The starting design is a 121-residue nanobody (VHH) modelled against the iron-sulfur cluster assembly enzyme ISCU.

Target sequence: HHLRRRFQGKAGHGQAPPAPPAVVDHYENPRNVGSLDRNAKNVGTGLVGAPACGDVMKLQVEVDENGRIVDARFKTFGCGSAIASSSLATEWVKGKTVDEALKIKNTDIAKELCLPPVKLHCSMLAEDAIKAALADYKLKQDPKKGESEQKAN

Starting design: QVQLQESGGGLVQPGGSLRLSCAASGFNFEEADMYWVRQAPEKGLEWVSVISDGDGYTYYADSVKGRFTVSRDNAKNTLYLQMNSLKPEDAAQYYCAKDNYDYGGRGPDVRGQGTQVTVSS

Backbone model:
């Protein structure tokens, strides 16, 4: 509710162009909002920010013994398109293997959400968040690489 | 009602230090991811740091990494930003913010009024 008012430019003002229907659906009905335990060895956490705007995405994946993503969660600080991109990303990674999830591209996210050109950075951030989460997961599976995670903070 | 109030800004020389505080109320602070963002004149909003709920994992923009430290005191509902080795390019209005997801994943983008940091000799 409040997000709709904020992203529509405000109550009582003139009309703003409507957001694409898929964007509205995802930010009114976000999928997989929340957090996972980042300290669990089977959880990968990606936390990324866009240098050109105030958007920050946290995306987490839980991976099972077979290398499949069985849960994905997000929290995003940002605009409706950033929220929608994160929401869609969590929906798309669930059920995939790590290698399959790495193939998700910002252009696929942007096409699915019908993002306008000025919002394409939101889909890029979502792709980056997926990659960061999967990289963090892979790092946790190799004890020798655990120290590198602290430096990449 | 959610409220965030920043303080601790001021004028400091290059290389100096400041500690910003953000007093929070009206929500479950411990369960929120908390953010510092800043806005310099003629620039867009830039994120600075994030501290997550739970274990308090921190993440920083490359421009401040190693110089700034975000922390939280859940007992006092207070977020902090320790800024060391300040540079002229750090001059900005600094805001704290919380995640948007208090009520089932939807909530307002909430920021305080901000506190000004000025770096000059």
């Amino acid at each position: 509710h409040h997000l709709r008012r904020r992203f529509q430019g405000k109550a009582g003002h003139g009309q703003a162009p409507p957001a694409p229907p898929a964007v509205v659906d995802h930010y009114e009905n976000p999928r997989n909002v929340g957090s996972l335990d980042r300290n669990a060895k089977n959880v990968g956490t990606g936390l990324v920010g866009a240098p050109a705007c105030g958007d920050v995405m946290k995306l987490q994946v839980e991976v099972d013994e077979n290398g499949r993503i069985v849960d994905a969660r997000f929290k995003t600080f940002g605009c409706g398109s950033a929220i929608a991109s994160s929401s869609l990303a969590t929906e798309w990674v669930k059920g995939k293997t790590v290698d399959e999830a790495l193939k998700i591209k910002n252009t696929d996210i942007a096409k699915e959400l019908c993002l306008p050109p000025v919002k394409l950075h939101c889909s890029m951030l979502a792709e980056d968040a997926i990659k960061a989460a999967l990289a963090d997961y892979k790092l946790k599976q190799d004890p020798k690489k655990g120290e590198s995670e602290q430096k990449a903070n | 009602q959610v409220q965030l109030q920043e303080s601790g800004g001021g004028l400091v020389q290059p290389g100096g230090s400041l500690r910003l505080s953000c007093a929070a109320s009206g929500f479950n602070f411990e369960e929120a991811d908390m953010y510092w963002v800043r806005q310099a004149p003629e620039k867009g909003l830039e994120w600075v740091s994030v501290i997550s709920d739970g274990d308090g994992y921190t993440y920083y923009a490359d421009s401040v990494k190693g110089r700034f430290t975000v922390s939280r005191d859940n007992a006092k509902n207070t977020l902090y930003l320790q800024m060391n080795s300040l540079k002229p390019e750090d001059a900005a209005q600094y805001y704290c913010a919380k995640d948007n997801y208090d009520y089932g994943g939807r909530g307002p983008d909430v920021r305080g009024q901000g506190t000004q940091v000025t770096v000059s000799s």

All structures and outcomes described here come from computation, and none has been measured experimentally. Residues are numbered sequentially along each chain, without an antibody numbering scheme, and belong to the binder unless marked as the target's.

The nanobody lies across the target's strands and neighboring loops. Its acidic residues D33, D53 and D99 pair with a basic patch formed by target K58 and K75. Y35, A97 and D109 gather around target F77, while W47, V50 and Y59 cover a nonpolar surface that includes target L47 and V56. Y57 rests against target R38, and CDR3 extends toward target E28, V33 and F74.

Trial 1 combines D33Y in CDR1 with D109Y in CDR3. D33 forms a salt bridge with target K58, and D109 lies against target F77. The variant is predicted to bind far worse, so the starting design remains the running best. It cannot be placed reliably on the target. Exchanging two small acids for bulky rings may remove a charge pair and crowd the interface, but the effects of the two substitutions cannot be separated.

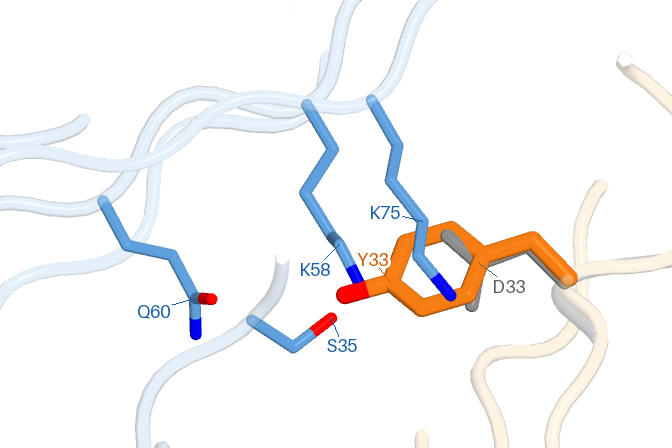
D33Y near target K58 and K75, with the variant overlaid on the earlier pose (old side chain gray, new side chain orange, target residues blue). Each close-up shows one of several predicted models, with close polar atoms joined by dashes; a bond that most other predictions lack is treated as absent in the text.

Trial 2 makes Y35R in CDR1 and D109N in CDR3. Both original residues touch target F77, and Y35 also meets target V56. The pair is computed to be strongly unfavorable and is dropped. No dependable binding geometry emerges. A charged arginine probably suits this nonpolar patch poorly, although D109N may contribute.

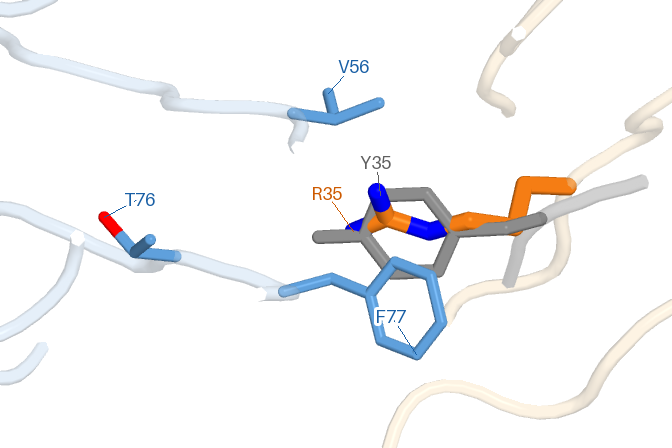
Y35R with target V56, T76 and F77.

Trial 3 introduces N100M in CDR3, where the asparagine only grazes target T76, F77, G78 and I83. This substitution is expected to enhance affinity greatly, and the variant becomes the running best. The binder shifts, M100 settles against target P30, V33, F74 and I83, and Y101 picks up target G34. The longer, flexible, nonpolar side chain likely fills a hydrophobic pocket that asparagine leaves largely unused.

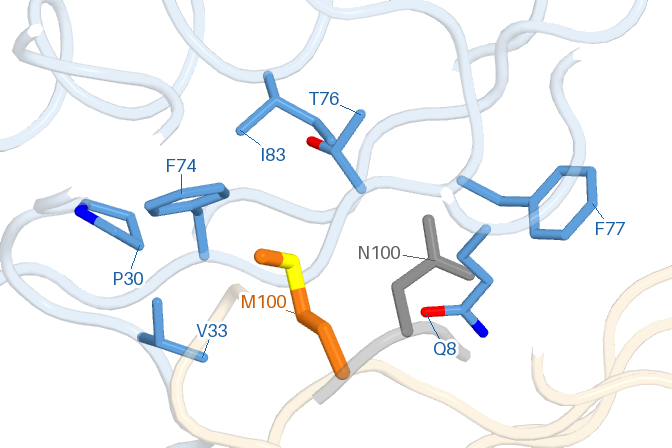
N100M among target P30, V33, F74 and I83.

Trial 4 lengthens a CDR2 acid by one methylene with D53E. In the running best, D53 hydrogen-bonds to target S35 and forms a salt bridge with target K75. The result is a much poorer predicted binder, and D53 stays. E53 retains the hydrogen bond but lacks the salt bridge, and in the shifted pose Y101 leaves target G34. Because the charge is unchanged, side-chain length appears to matter here.

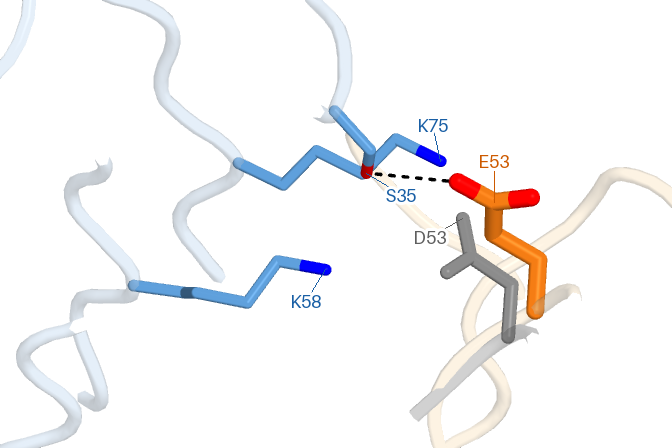
D53E beside target S35, K58 and K75.

Trial 5 tests S52E in CDR2, replacing a serine in marginal contact with target K58. The change is predicted to be beneficial and is carried forward with M100. E52 forms salt bridges with target R38 and K58. As the pose adjusts, Y59 gains a hydrogen bond to target R38, Y101 gains one to the backbone of target T76, and R106 meets target Y27. Some contacts of E31 and D33 with target K75 lapse, as does the bond from D53 to target S35. The new charge pairing plausibly outweighs these losses.

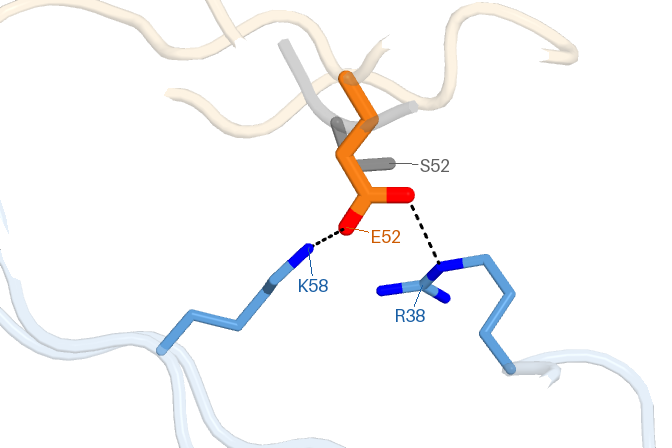
S52E with target R38 and K58.

Trial 6 makes Y57E in CDR2, where the tyrosine leans on target R38. The substitution is expected to reduce affinity sharply and is not kept. E57 does form a salt bridge with that arginine, but the binder moves. D33 loses its salt bridge to target K58, W47 its backbone bond to target C53, and V50 its contact with target L47. The local charge pair seems to come at the expense of the wider interface.

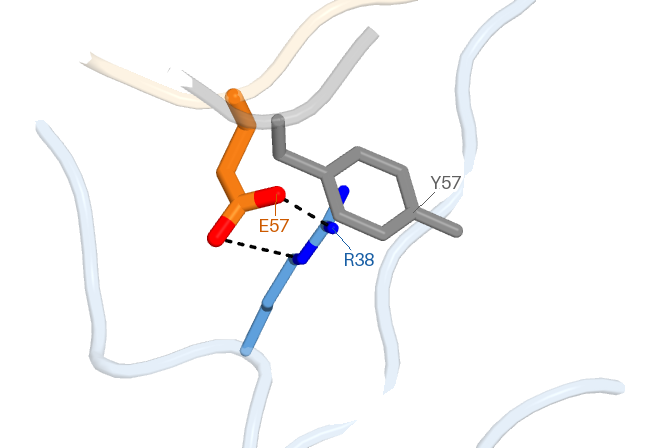
Y57E next to target R38.

Trial 7 pairs D33F with E52D. D33 makes salt bridges with target K58 and K75, and E52 with target R38 and K58. This variant is predicted to bind much worse, leaving the running best unchanged. D52 keeps its predecessor's partners, whereas F33 trades charge pairing for packing against target L47, K58, K75 and F77. Among other adjustments, A97 parts from target F77. Covering the lysines with a nonpolar ring may be costly, though this trial alone cannot assign the effect.

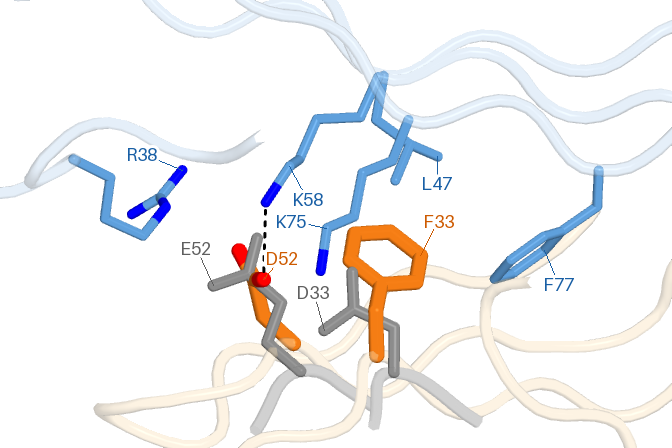
D33F and E52D with target R38, L47, K58, K75 and F77.

Trial 8 removes a hydroxyl from CDR3 through Y101F. The tyrosine contacts target V33, F74, K75 and T76, and hydrogen-bonds to the backbone of the last. The change is predicted to be neutral, and Y101 is retained. F101 sits against target P30, V33, F74 and I83, so nonpolar contact may make up for the missing hydrogen bond.

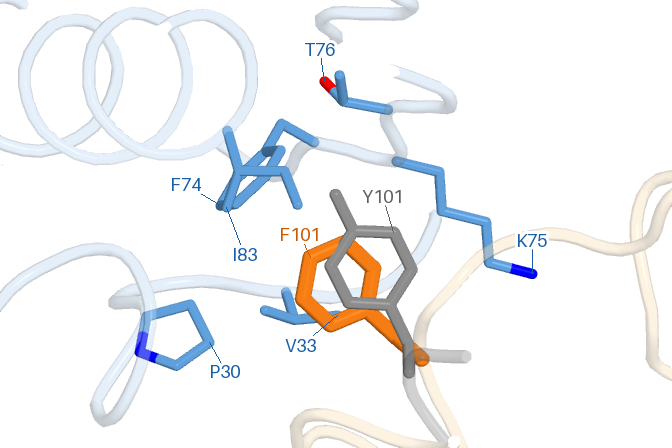
Y101F among target P30, V33, F74, T76 and I83.

Trial 9 places a smaller residue at the tyrosine adjoining target R38, with Y57T. Predicted affinity is about the same, and the running best stands. T57 still touches the arginine and also hydrogen-bonds to it, which suggests that a small polar side chain can stand in for the ring.

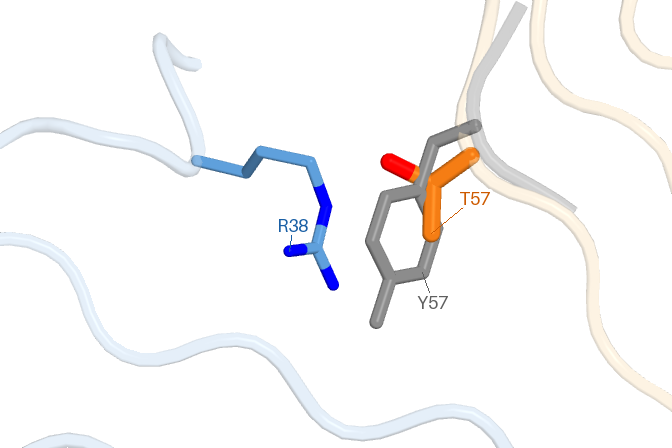
Y57T next to target R38.

Trial 10 combines Y35W with G107I in CDR3. Y35 contacts target V56 and F77, and the G107 backbone hydrogen-bonds to target Y27. Together they are computed to be highly unfavorable, and neither is adopted. W35 reaches the same target residues, but I107 has no lasting contact. In the altered pose, W47 loses target G49 and its backbone bond to target C53, and A97 loses target F77. Added bulk at either site could displace the binder.

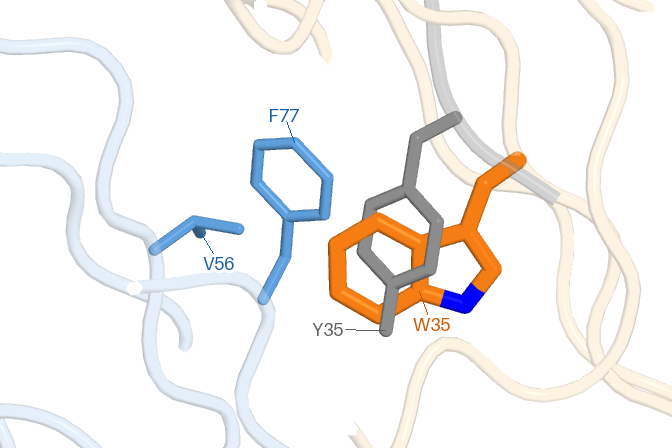
Y35W, from the double variant, with target V56 and F77.

Trial 11 makes Y35E and, in CDR3, R106F. The tyrosine lies on target V56 and F77, and the arginine on target Y27 and E28. A far poorer predicted binder results and is set aside. F106 preserves the arginine's contacts, while E35 keeps only target F77. The pose changes, bringing M100 against target T76 but breaking the links from W47 to target C53 and from A97 to target F77, along with the Y101 hydrogen bond. An acid on the nonpolar patch is a plausible cause, though R106F is not excluded.

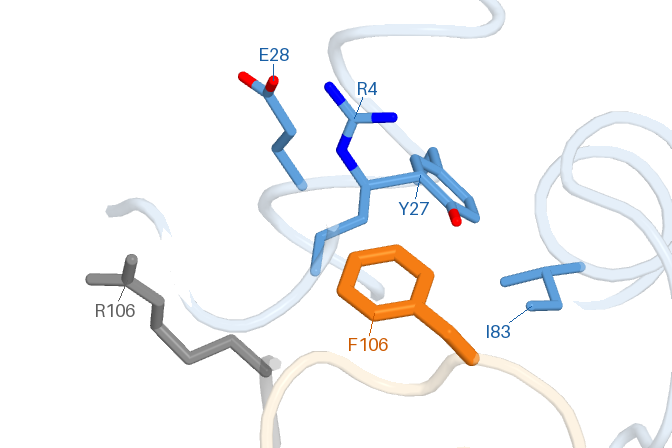
R106F near target Y27 and E28, with the earlier binder overlaid on the new pose.

Trial 12 examines Y35W alone, again at the contact with target V56 and F77. It is predicted to be deleterious, and Y35 remains. The tryptophan touches both residues, but the binder shifts and W47 loses its backbone bond to target C53, suggesting that the larger ring fits less well. The penalty is smaller than in trial 10, so G107I probably added to the loss there.

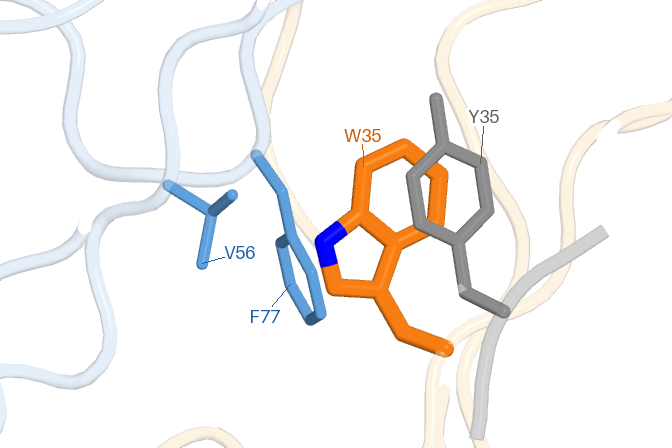
Y35W alone, with target V56 and F77.

Trial 13 isolates E52D, shortening the acid that pairs with target R38 and K58. The variant is predicted to bind about equally well, and E52 is kept. D52 pairs only with target K58, while D53 gains a salt bridge to target K75 and R106 reaches target P30. Either acid evidently serves, which points to D33F as the main liability in trial 7.

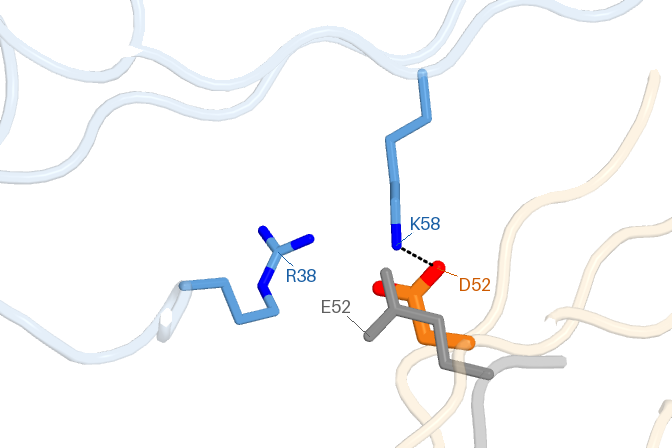
E52D with target R38 and K58.

Trial 14 introduces N28T in CDR1 and D102V in CDR3, where neither original residue contacts the target consistently. The pair is computed to be favorable, and both substitutions join the running best. T28 still makes no stable contact, but V102 meets target C79. With a shift in pose, E31 and D33 recover contacts with target K75, W47 exchanges target L47 for target G54, and Y101 withdraws from target V33 and K75. The new nonpolar contact may explain the gain, but neither substitution is tested alone.

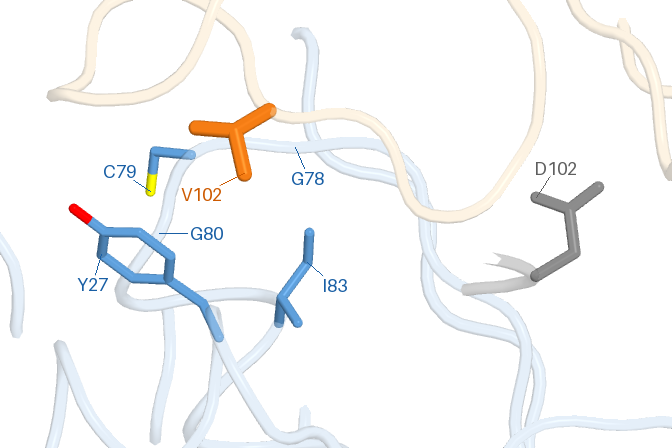
D102V near target G78, C79 and G80, with the earlier binder overlaid on the new pose.

Trial 15 alters CDR2 with D55N and Y59G. D55 hydrogen-bonds to target N39, while Y59 hydrogen-bonds to target R38 and covers target L47. These changes are expected to reduce affinity substantially and are discarded. Neither new residue holds a target contact, and as the binder moves, framework residues E46 and W47 lose contacts with target G49, A50 and A52. The original side chains may help seat the neighboring framework, although their separate roles are unresolved.

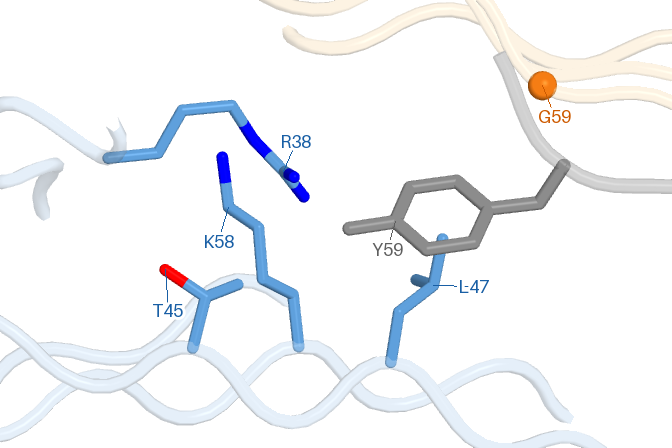
Y59G with target R38, T45, L47 and K58.

Trial 16 tests E52W, replacing the glutamate that lies against target R38 and K58 and forms salt bridges with them. The substitution is predicted to be severely deleterious, so E52 stays. The modelled complex has no well-defined arrangement. A large, uncharged ring probably fits poorly between these basic residues and cannot balance their charge as either acid can.

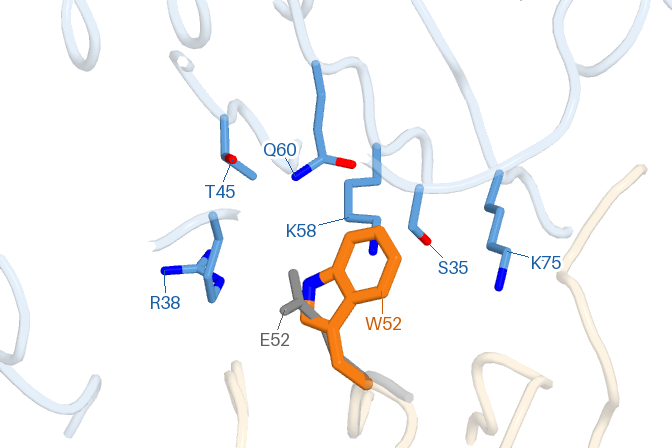
E52W near target R38 and K58, with the variant overlaid on the earlier pose.

Trial 17 makes Y57I at the contact with target R38. The variant is predicted to bind far worse and is not retained. I57 still touches the arginine, and E46 loses target A52, changes too modest to explain so large an effect. Taken with the glutamate and threonine variants, the result suggests a preference for an uncharged side chain bearing a hydroxyl.

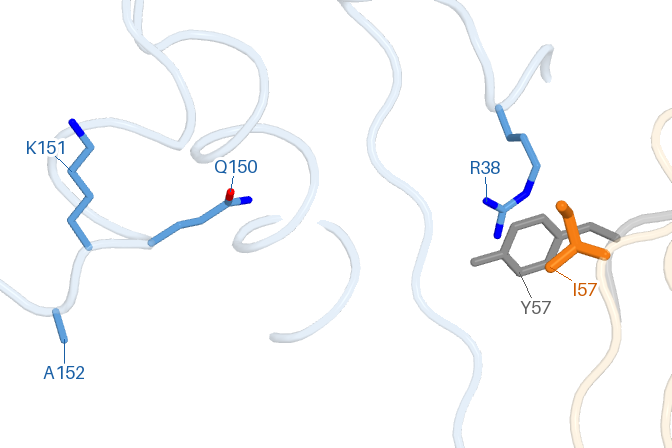
Y57I with target R38, Q150, K151 and A152.

The best design overall is that of trial 14, carrying N28T, S52E, N100M and D102V. It is a far better predicted binder than the starting design, and its interface is modelled with confidence.

Final design: QVQLQESGGGLVQPGGSLRLSCAASGFTFEEADMYWVRQAPEKGLEWVSVIEDGDGYTYYADSVKGRFTVSRDNAKNTLYLQMNSLKPEDAAQYYCAKDMYVYGGRGPDVRGQGTQVTVSS

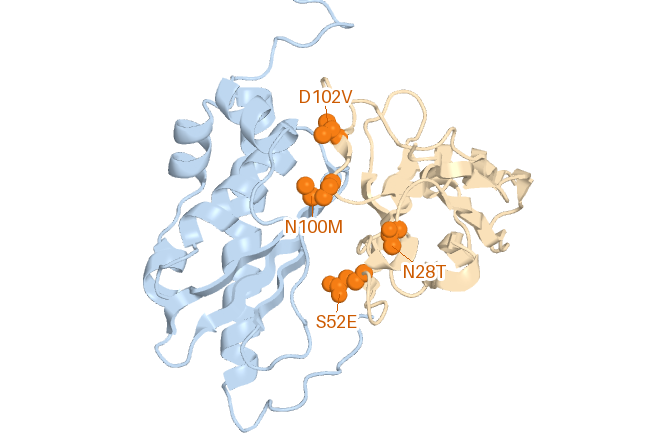
The final complex, with the target pale blue, the binder pale orange and the side chains that differ from the start as orange spheres.

Against ISCU, the predictions favor a binder that combines nonpolar packing with well-placed acids. Methionine at position 100, lodged among target P30, V33, F74 and I83, gives the largest computed gain. Valine at 102 beside target C79 is also favored, though only tested together with T28. The basic patch of target R38, K58 and K75 is met by acids at 33, 52, 53 and 99. Position 52 accepts glutamate or aspartate, whereas position 53 prefers aspartate. Tyrosine is the best residue tried at 35, over target V56 and F77. Position 57 accepts tyrosine or threonine, and position 101 tyrosine or phenylalanine.

The predictions disfavor aromatic rings in place of the acids at 33 and 52, extra bulk and probably charge at 35, glutamate or isoleucine at 57, and the joint loss of D55 and Y59. They also favor preserving the framework contacts of W47 with the target loop from G49 to G54, since several poorer predicted binders lose some of these even when the substituted residue keeps or gains an interaction of its own.